Designing a Minibinder for an Immunity Protein 40 Domain

An isoleucine sits on a loop of the target, with side chains from two binder helices gathered around it. The target is an Immunity protein 40 domain-containing protein from Pseudomonadota, and the site mixes such nonpolar residues with acidic ones. The binder is a helical miniprotein of 67 residues. Every structure here is computed, and the effect of each replacement is inferred from a prediction rather than measured.

Target sequence: MSDLDLLPKYLADKSISEQEIVLPTAEAIEAIDILESQGYLVLGWEGWVKSSNGVIGHQNAPQGTISLEGLSVASAAQLCRETIQKEAAQWLTSNQGSKDELHICITV

Starting binder: MDFIEDYLKEISESDSPQIELLKLLKEIRGYFIENGLTGKKDLEEHQEIAKSIIKYVNENVIKPRQQ

Predicted structure:
């Protein structure tokens, strides 16, 4: 049993973790939309980087954010979507040409 | 959940209290899952605890440092 059980199978199957929701950027945004629609508070997120040889690490990954104020379902989801989009774009700019893959770990 | 008090001390001493706070929230959720507290009411209870901890850390650790 894990937080992946909160998601439809097609998204849960894309997680690189069996215990946590860890998805590529676009899929992570979709997961946040789904969690919000179900009334769940999205507490925060952090970046996970999967290297081209499959090693997963947090070094050189966006640190993420946590919802500190206005802890409503809608405001927490929006903060996470906005900061994910900003930091993922910055990560891609800083890592142009890399075969590394950014993933987003979502915390409920 | 006696680990929460130890974590709050670590957060209050950390240079990166938001990172440590997120780690604590993940540990609390892990505790619920490991103990079979996986229903909707259990998630709601977890999230009420998380909100209280976030408020405490924001008011007593994060905001004071922004002076």
């Amino acid at each position: 049993m894990s937080d992946l059980d909160l998601l439809p199978k097609y998204l849960a199957d894309k997680s690189i973790s069996e215990q946590e929701i860890v998805l590529p950027t676009a899929e992570a945004i979709e997961a946040i939309d789904i969690l919000e629609s179900q009334g769940y508070l999205v507490l925060g997120w952090e970046g996970w980087v999967k290297s081209s040889n499959g090693v997963i690490g947090h070094q050189n990954a966006p640190q993420g954010t946590i919802s500190l104020e206005g802890l409503s379902v809608a405001s927490a989801a929006q903060l996470c979507r906005e900061t994910i989009q900003k930091e993922a774009a910055q990560w891609l700019t800083s890592n142009q040409g890399s075969k590394d893959e950014l993933h987003i770990c979502i915390t409920v | 959940m006696d680990f929460i008090e130890d974590y709050l001390k670590e957060i209050s001493e950390s240079d990166s209290p938001q990172i440590e706070l997120l780690k604590l929230l993940k540990e609390i959720r892990g505790y619920f899952i490991e103990n079979g507290l996986t229903g909707k009411k259990d998630l709601e209870e977890h999230q009420e605890i998380a909100k209280s901890i976030i408020k405490y850390v924001n008011e007593n650790v994060i905001k004071p440092r922004q002076q």

The binder's second and third helices cover that isoleucine, Ile66, along with the target's Leu41, Leu43 and Leu68. Each candidate is made from the template, meaning the best design so far, and is compared with it.

What happens with tyrosine in place of Leu25, which rests on the target's Leu43 and Ile66 from the second helix? Predicted affinity falls steeply. The tyrosine keeps Leu43 but leaves Ile66 for the target's Thr107 and Val108. It hydrogen-bonds to the Val108 backbone, while the binder's His46 loses its own bond there. The ring is probably too large for the leucine's space.

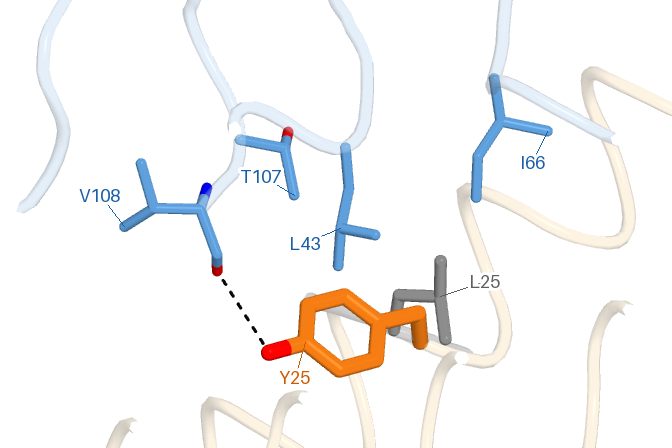
Tyrosine in place of Leu25, with the old side chain gray, the new one orange, and the target's Leu43, Ile66, Thr107 and Val108 blue. Throughout, dashed lines are the polar contacts of just the one model drawn; the text goes by what most predictions agree on, which may be fewer bonds.

The binder's Gln18, early in the same helix, lies against the target's Ile66 and Leu68. Does glutamate in its place matter? Predicted affinity is essentially unchanged, and the template stays. Glutamate touches the same residues, suggesting that shape counts for more than charge here.

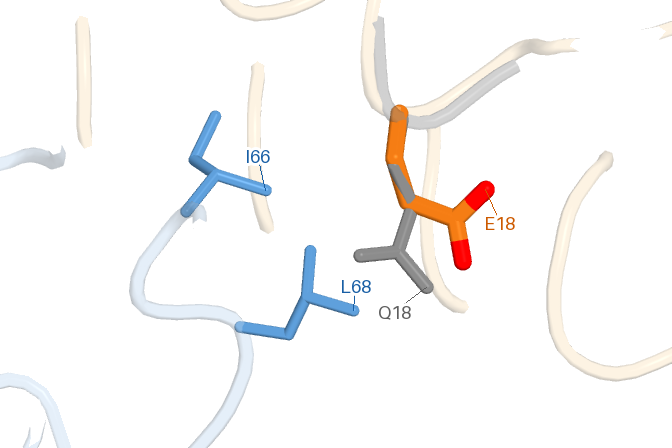
Glutamate in place of Gln18, beside the target's Ile66 and Leu68.

What about glutamine in place of Lys23, a second-helix residue with no stable contact on the target? Predicted affinity rises, and this candidate becomes the template. Gln23 hydrogen-bonds to Glu46 on a target strand, so the gain may come from putting an idle position to use.

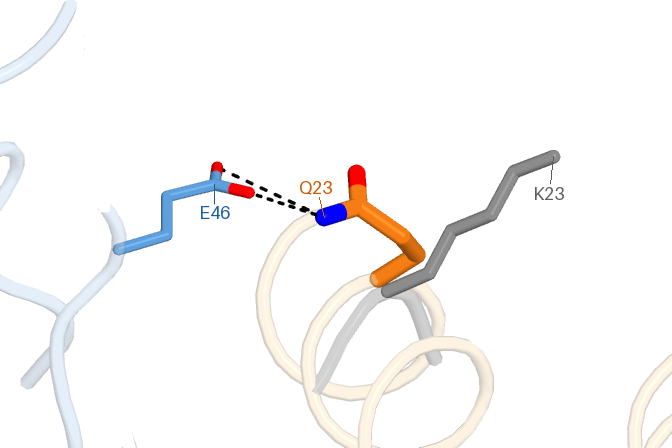
Glutamine in place of Lys23, with the target's Glu46.

Late in the third helix, the binder's Ile62 leans on the target's Leu68. How does phenylalanine fare in its place? It is predicted to weaken binding. The ring finds no lasting contact, the Gln23 hydrogen bond disappears, and the binder's Glu59 comes near the target's like-charged Glu69. A larger nonpolar group apparently disturbs the fit.

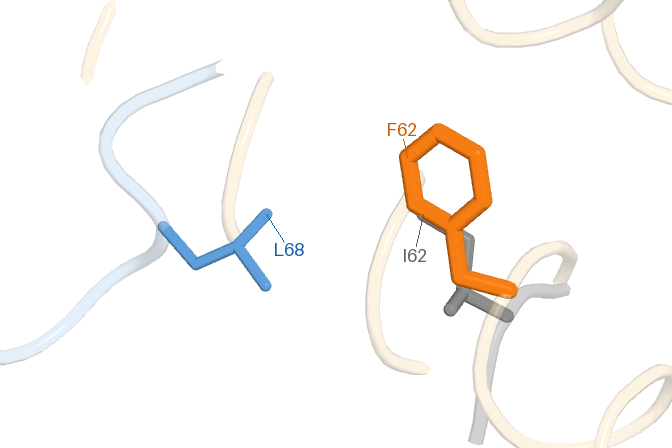
Phenylalanine in place of Ile62, with the target's Leu68.

From the second helix, the binder's Lys26 forms salt bridges with the target's Glu20 and Glu46. What does isoleucine do in its place? Predicted affinity falls. Isoleucine only grazes those glutamates and the target's Thr107, and the lost charge pairing is the likely cost.

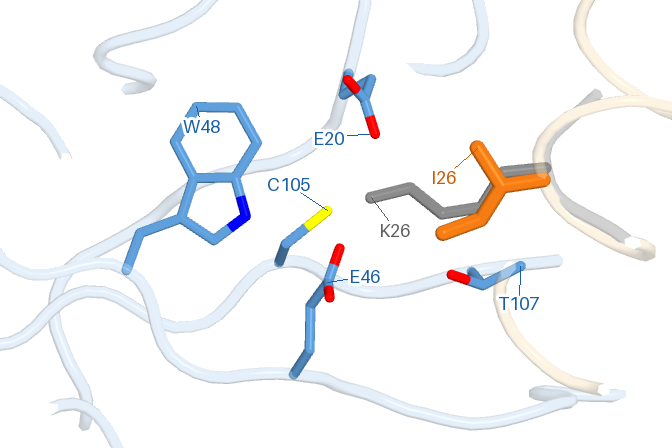
Isoleucine in place of Lys26, among the target's Glu20, Glu46, Trp48, Cys105 and Thr107.

And glutamate in place of Lys26, facing the same acidic pair? Predicted affinity falls sharply, and the binder can no longer be placed reliably. A negative charge presumably turns attraction into repulsion.

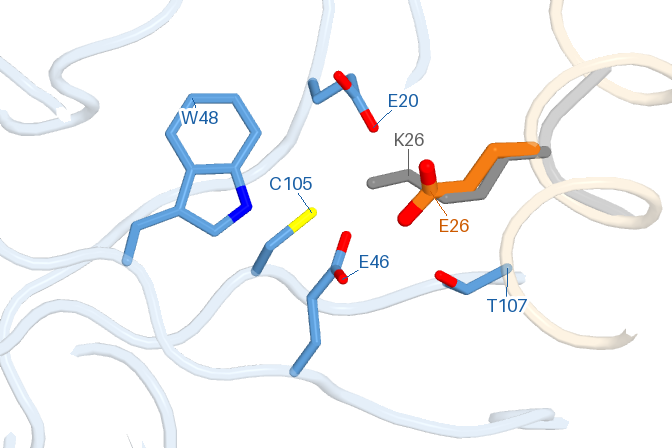
Glutamate in place of Lys26, overlaid on the template's pose, with the target's Glu20, Glu46, Trp48, Cys105 and Thr107.

What follows from combining methionine in place of Gln23, aspartate in place of Ala50 and serine in place of Lys63? The old residues respectively hydrogen-bond to the target's Glu46, touch its Leu43 and form a salt bridge with its Glu69. The combination is predicted to weaken binding greatly. The binder sits differently, with Met23 and Ser63 disengaged and Asp50 near the target's Glu46. Repulsion and lost polar contacts could both contribute, but their shares cannot be separated.

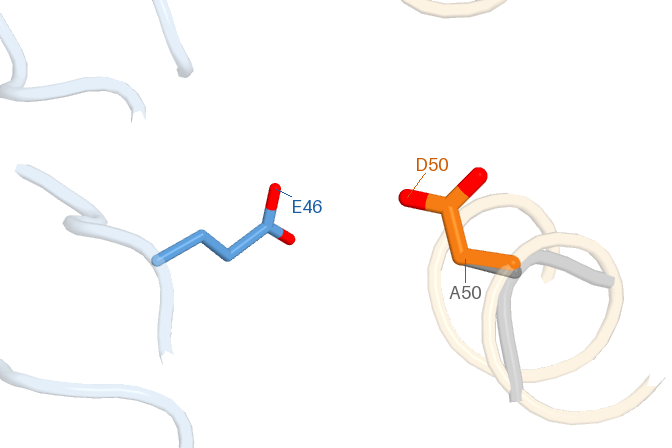
Aspartate in place of Ala50, with the old binder overlaid on the new pose near the target's Glu46.

Suppose only that third-helix alanine changes, with glycine in place of Ala50 over the target's Leu43? Predicted affinity falls. Glycine makes no consistent contact, and the binder's Leu25 slips off the target's Ile66. The missing methyl group may loosen the packing, and glycine also tends to destabilize helices.

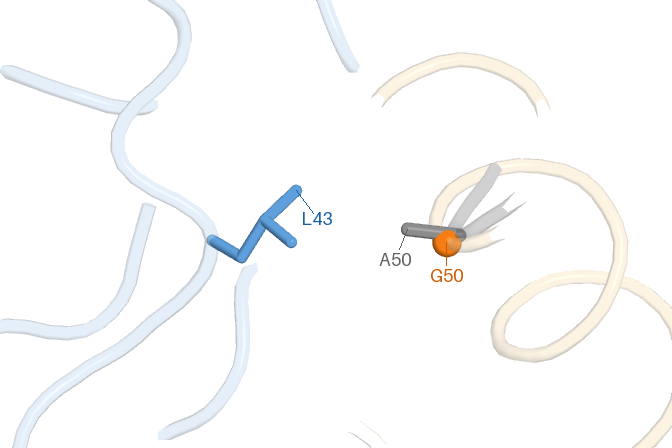
Glycine in place of Ala50, with the target's Leu43.

The binder's Arg29, in the second helix, lies along the target's Asp3 and forms a salt bridge with it. What comes of glutamine in its place? There is a large fall in predicted affinity. Glutamine hydrogen-bonds to Asp3, but the binder's Gln23 and His46 lose their bonds to the target. Perhaps this side chain meets Asp3 only at some cost to the surrounding fit.

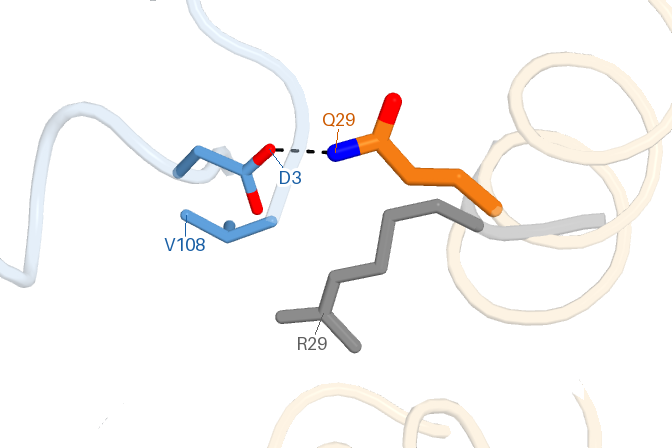
Glutamine in place of Arg29, with the target's Asp3 and Val108.

How about tyrosine in place of Leu21, another second-helix residue on the target's Ile66? Predicted affinity falls a long way. Tyrosine merely brushes the target's Ile66 and Leu68. Although the binder's Gln18 gains a hydrogen bond to the target's Thr65, the third helix loses some packing against the target's Leu68 and Leu71. The ring seems too bulky to settle against this loop.

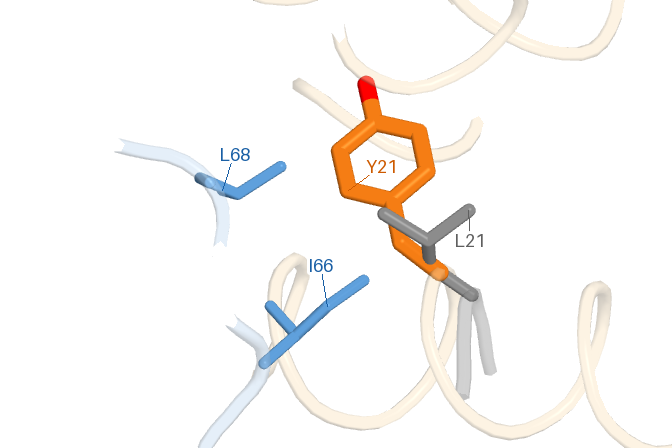
Tyrosine in place of Leu21, beside the target's Ile66 and Leu68.

In the binder's third helix, His46 bonds to the target's Val108 backbone, Ile54 nestles among the target's Ile66, Leu68 and Leu71, and Lys63 pairs with the target's Glu69. What if tyrosine, phenylalanine and asparagine take their respective places? Binding is predicted to weaken severely, and no dependable arrangement of the complex emerges. Crowding at position 54 is plausible, though any of the replacements could be responsible.

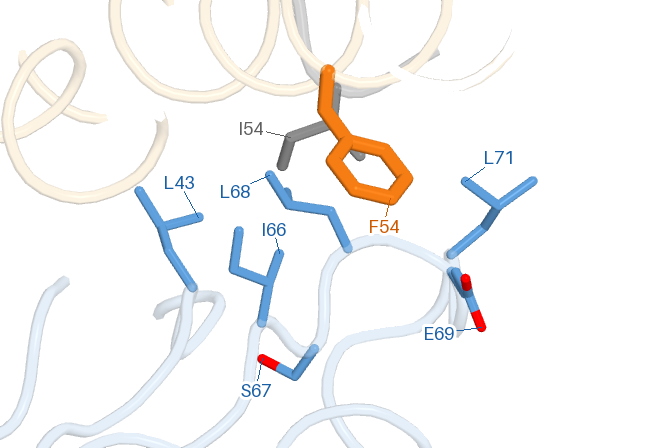
Phenylalanine in place of Ile54, with the target's Leu43, Ile66, Ser67, Leu68, Glu69 and Leu71.

What of aspartate in place of Lys26, isoleucine in place of the binder's Leu43 and arginine in place of His46? On the target, the lysine pairs with Glu20 and Glu46, the leucine touches Leu6 and Tyr40, and the histidine bonds to Val108. Predicted affinity falls heavily, leaving the binder's position uncertain. An acid at position 26 is a suspect, given the result with glutamate, but this candidate cannot judge any replacement alone.

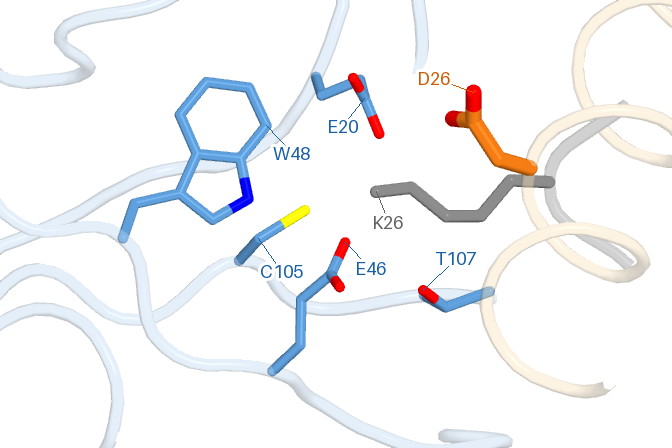
Aspartate in place of Lys26, overlaid on the template's pose, with the target's Glu20, Glu46, Trp48, Cys105 and Thr107.

Return to the salt bridge with the target's Asp3. What should we expect from asparagine in place of Arg29? It is predicted to strengthen binding, and Asn29 joins Gln23 in the template. Asparagine hydrogen-bonds to Asp3 and lies against the target's Val108. The binder's Ile33 reaches the target's Met1, and its Gln47 bonds to the target's Gly39 backbone, although some contacts lapse, including the Gln23 bond. Since glutamine offers the same amide on a longer chain, length probably explains the difference.

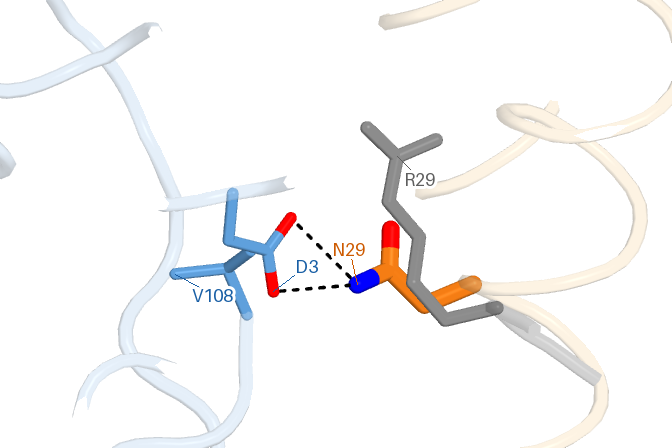
Asparagine in place of Arg29, with the target's Asp3 and Val108.

What happens with glutamate in place of each of Asn29, Ala50 and Lys51? The first meets the target's Asp3 and Val108, the second its Leu43, and the third its Leu41 and Leu71. Predicted affinity falls drastically, with no trustworthy placement of the binder. Added negative charge likely suits neither the acidic nor the nonpolar parts of the site.

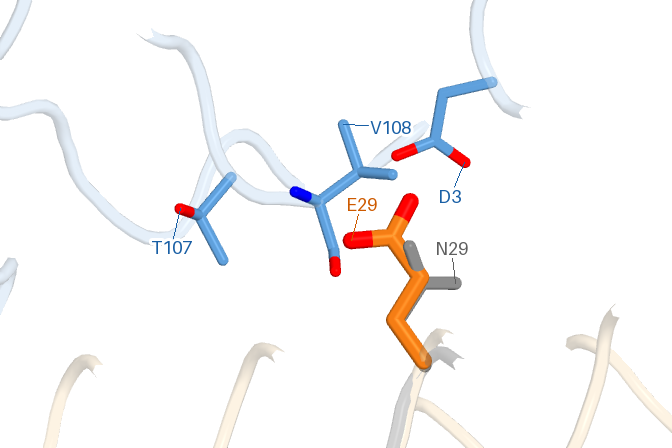
Glutamate in place of Asn29, overlaid on the template's pose, with the target's Asp3, Thr107 and Val108.

In the current template, Gln18 only skims the target's Ile66 and Leu68, Ile33 rests on the target's Met1 and Ser2, and His46 hardly reaches the target's Val108. What do glutamate, asparagine and arginine do in their respective places? Predicted affinity rises, and all three enter the template. Glu18 settles against Ile66 and Leu68, while Asn33 touches Ser2 and hydrogen-bonds to the target's Asp3. Arg46 forms a salt bridge with Asp3 and bonds to the Val108 backbone. The binder's Asn29 lets go of Asp3, and its Gln23 regains the target's Glu46. The reorganized network around Asp3 may explain the gain, but no single replacement can claim it.

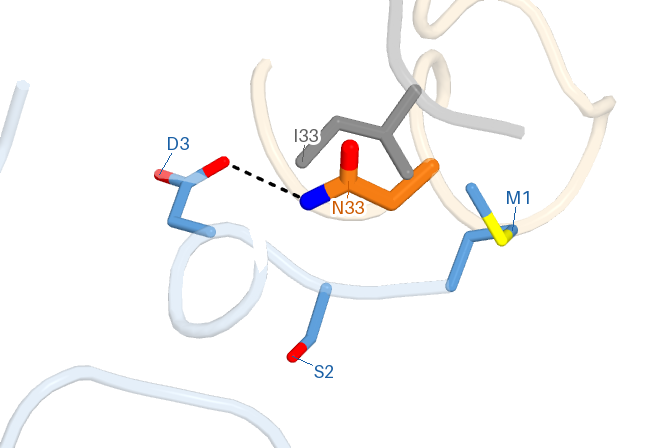
Asparagine in place of Ile33, with the target's Met1, Ser2 and Asp3.

How does lysine fare in place of Arg46, which now links the target's Asp3 and Val108? It is predicted to weaken binding markedly. Lysine makes no salt bridge and scarcely meets Val108. The binder's Asn29 switches its bond from Val108 to Asp3, and its Ile54 loses the target's Ile66. Positive charge alone seems insufficient, and arginine's longer reach and branched hydrogen-bonding tip probably let it hold both partners.

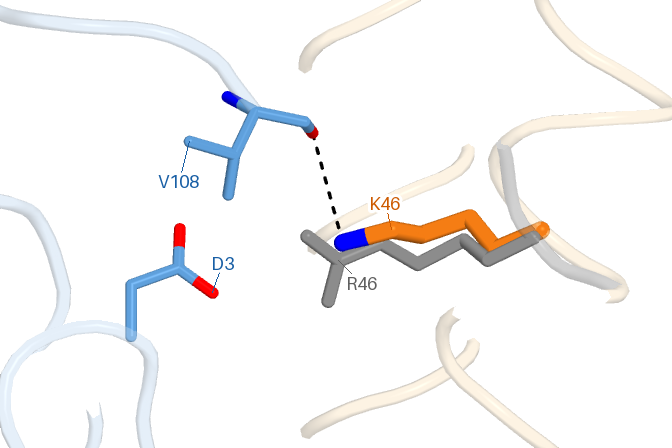
Lysine in place of Arg46, with the target's Asp3 and Val108.

What about serine in place of Leu22, leucine in place of Arg46 and methionine in place of Ile54? Leu22 covers the target's Gly44, Ile66 and Thr107, Arg46 holds the target's Asp3 and Val108, and Ile54 meets the target's Ile66, Leu68 and Leu71. The fall in predicted affinity is large, and the binding geometry is unresolved. Lost nonpolar packing and lost polar links may both be involved.

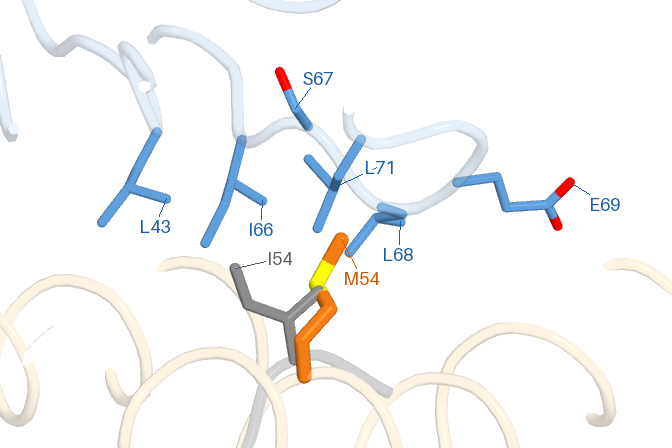
Methionine in place of Ile54, overlaid on the template's pose, with the target's Leu43, Ile66, Ser67, Leu68, Glu69 and Leu71.

The binder's Gln47, in the third helix, touches the target's Leu41 and Val108 and hydrogen-bonds to the Leu41 backbone. What does leucine do in its place? Predicted affinity falls steeply, and the binder has no convincing position on the target. Leucine's side chain cannot make that hydrogen bond, which suggests that a polar group matters even between these nonpolar neighbors.

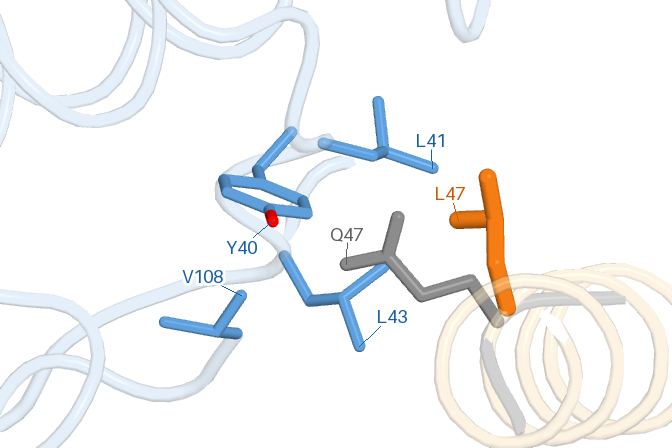
Leucine in place of Gln47, overlaid on the template's pose, with the target's Tyr40, Leu41, Leu43 and Val108.

The best design overall carries glutamate in place of Gln18, glutamine in place of Lys23, asparagine in place of both Arg29 and Ile33, and arginine in place of His46. Its predicted affinity is far above that of the starting binder, and its interface is modelled with confidence.

Final binder: MDFIEDYLKEISESDSPEIELLQLLKEINGYFNENGLTGKKDLEERQEIAKSIIKYVNENVIKPRQQ

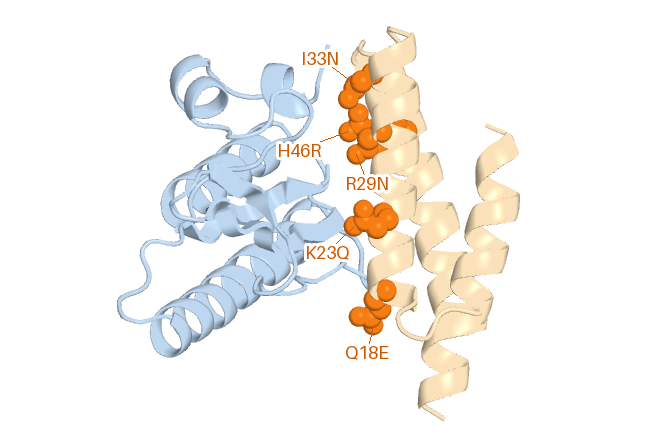
The whole final complex, with the target pale blue, the binder pale orange and the side chains that differ from the start as orange spheres.

So what does this target want from a binder? The predictions favor a compact aliphatic core, with the binder's Leu21, Leu22, Leu25, Ala50, Ile54 and Ile62 covering the target's Leu43, Ile66 and Leu68. Beside it, they favor lysine at binder position 26 and glutamine at 23, facing the target's acidic Glu20 and Glu46 patch. Where the target's two chain ends meet, around Asp3 and Val108, they favor arginine at binder position 46 and the short amide of asparagine at 29, with glutamine at 47 bonding to the target's backbone nearby. The binder's Asn33 and Glu18 fit this arrangement, though neither is shown to help alone.

The predictions argue against aromatic rings at binder positions 21, 25 and 62, glycine at 50, leucine at 47, and giving up the positive charge at 26, especially for a negative one. They also warn against treating similar residues as interchangeable, since glutamine does not stand in for asparagine at 29, nor lysine for arginine at 46.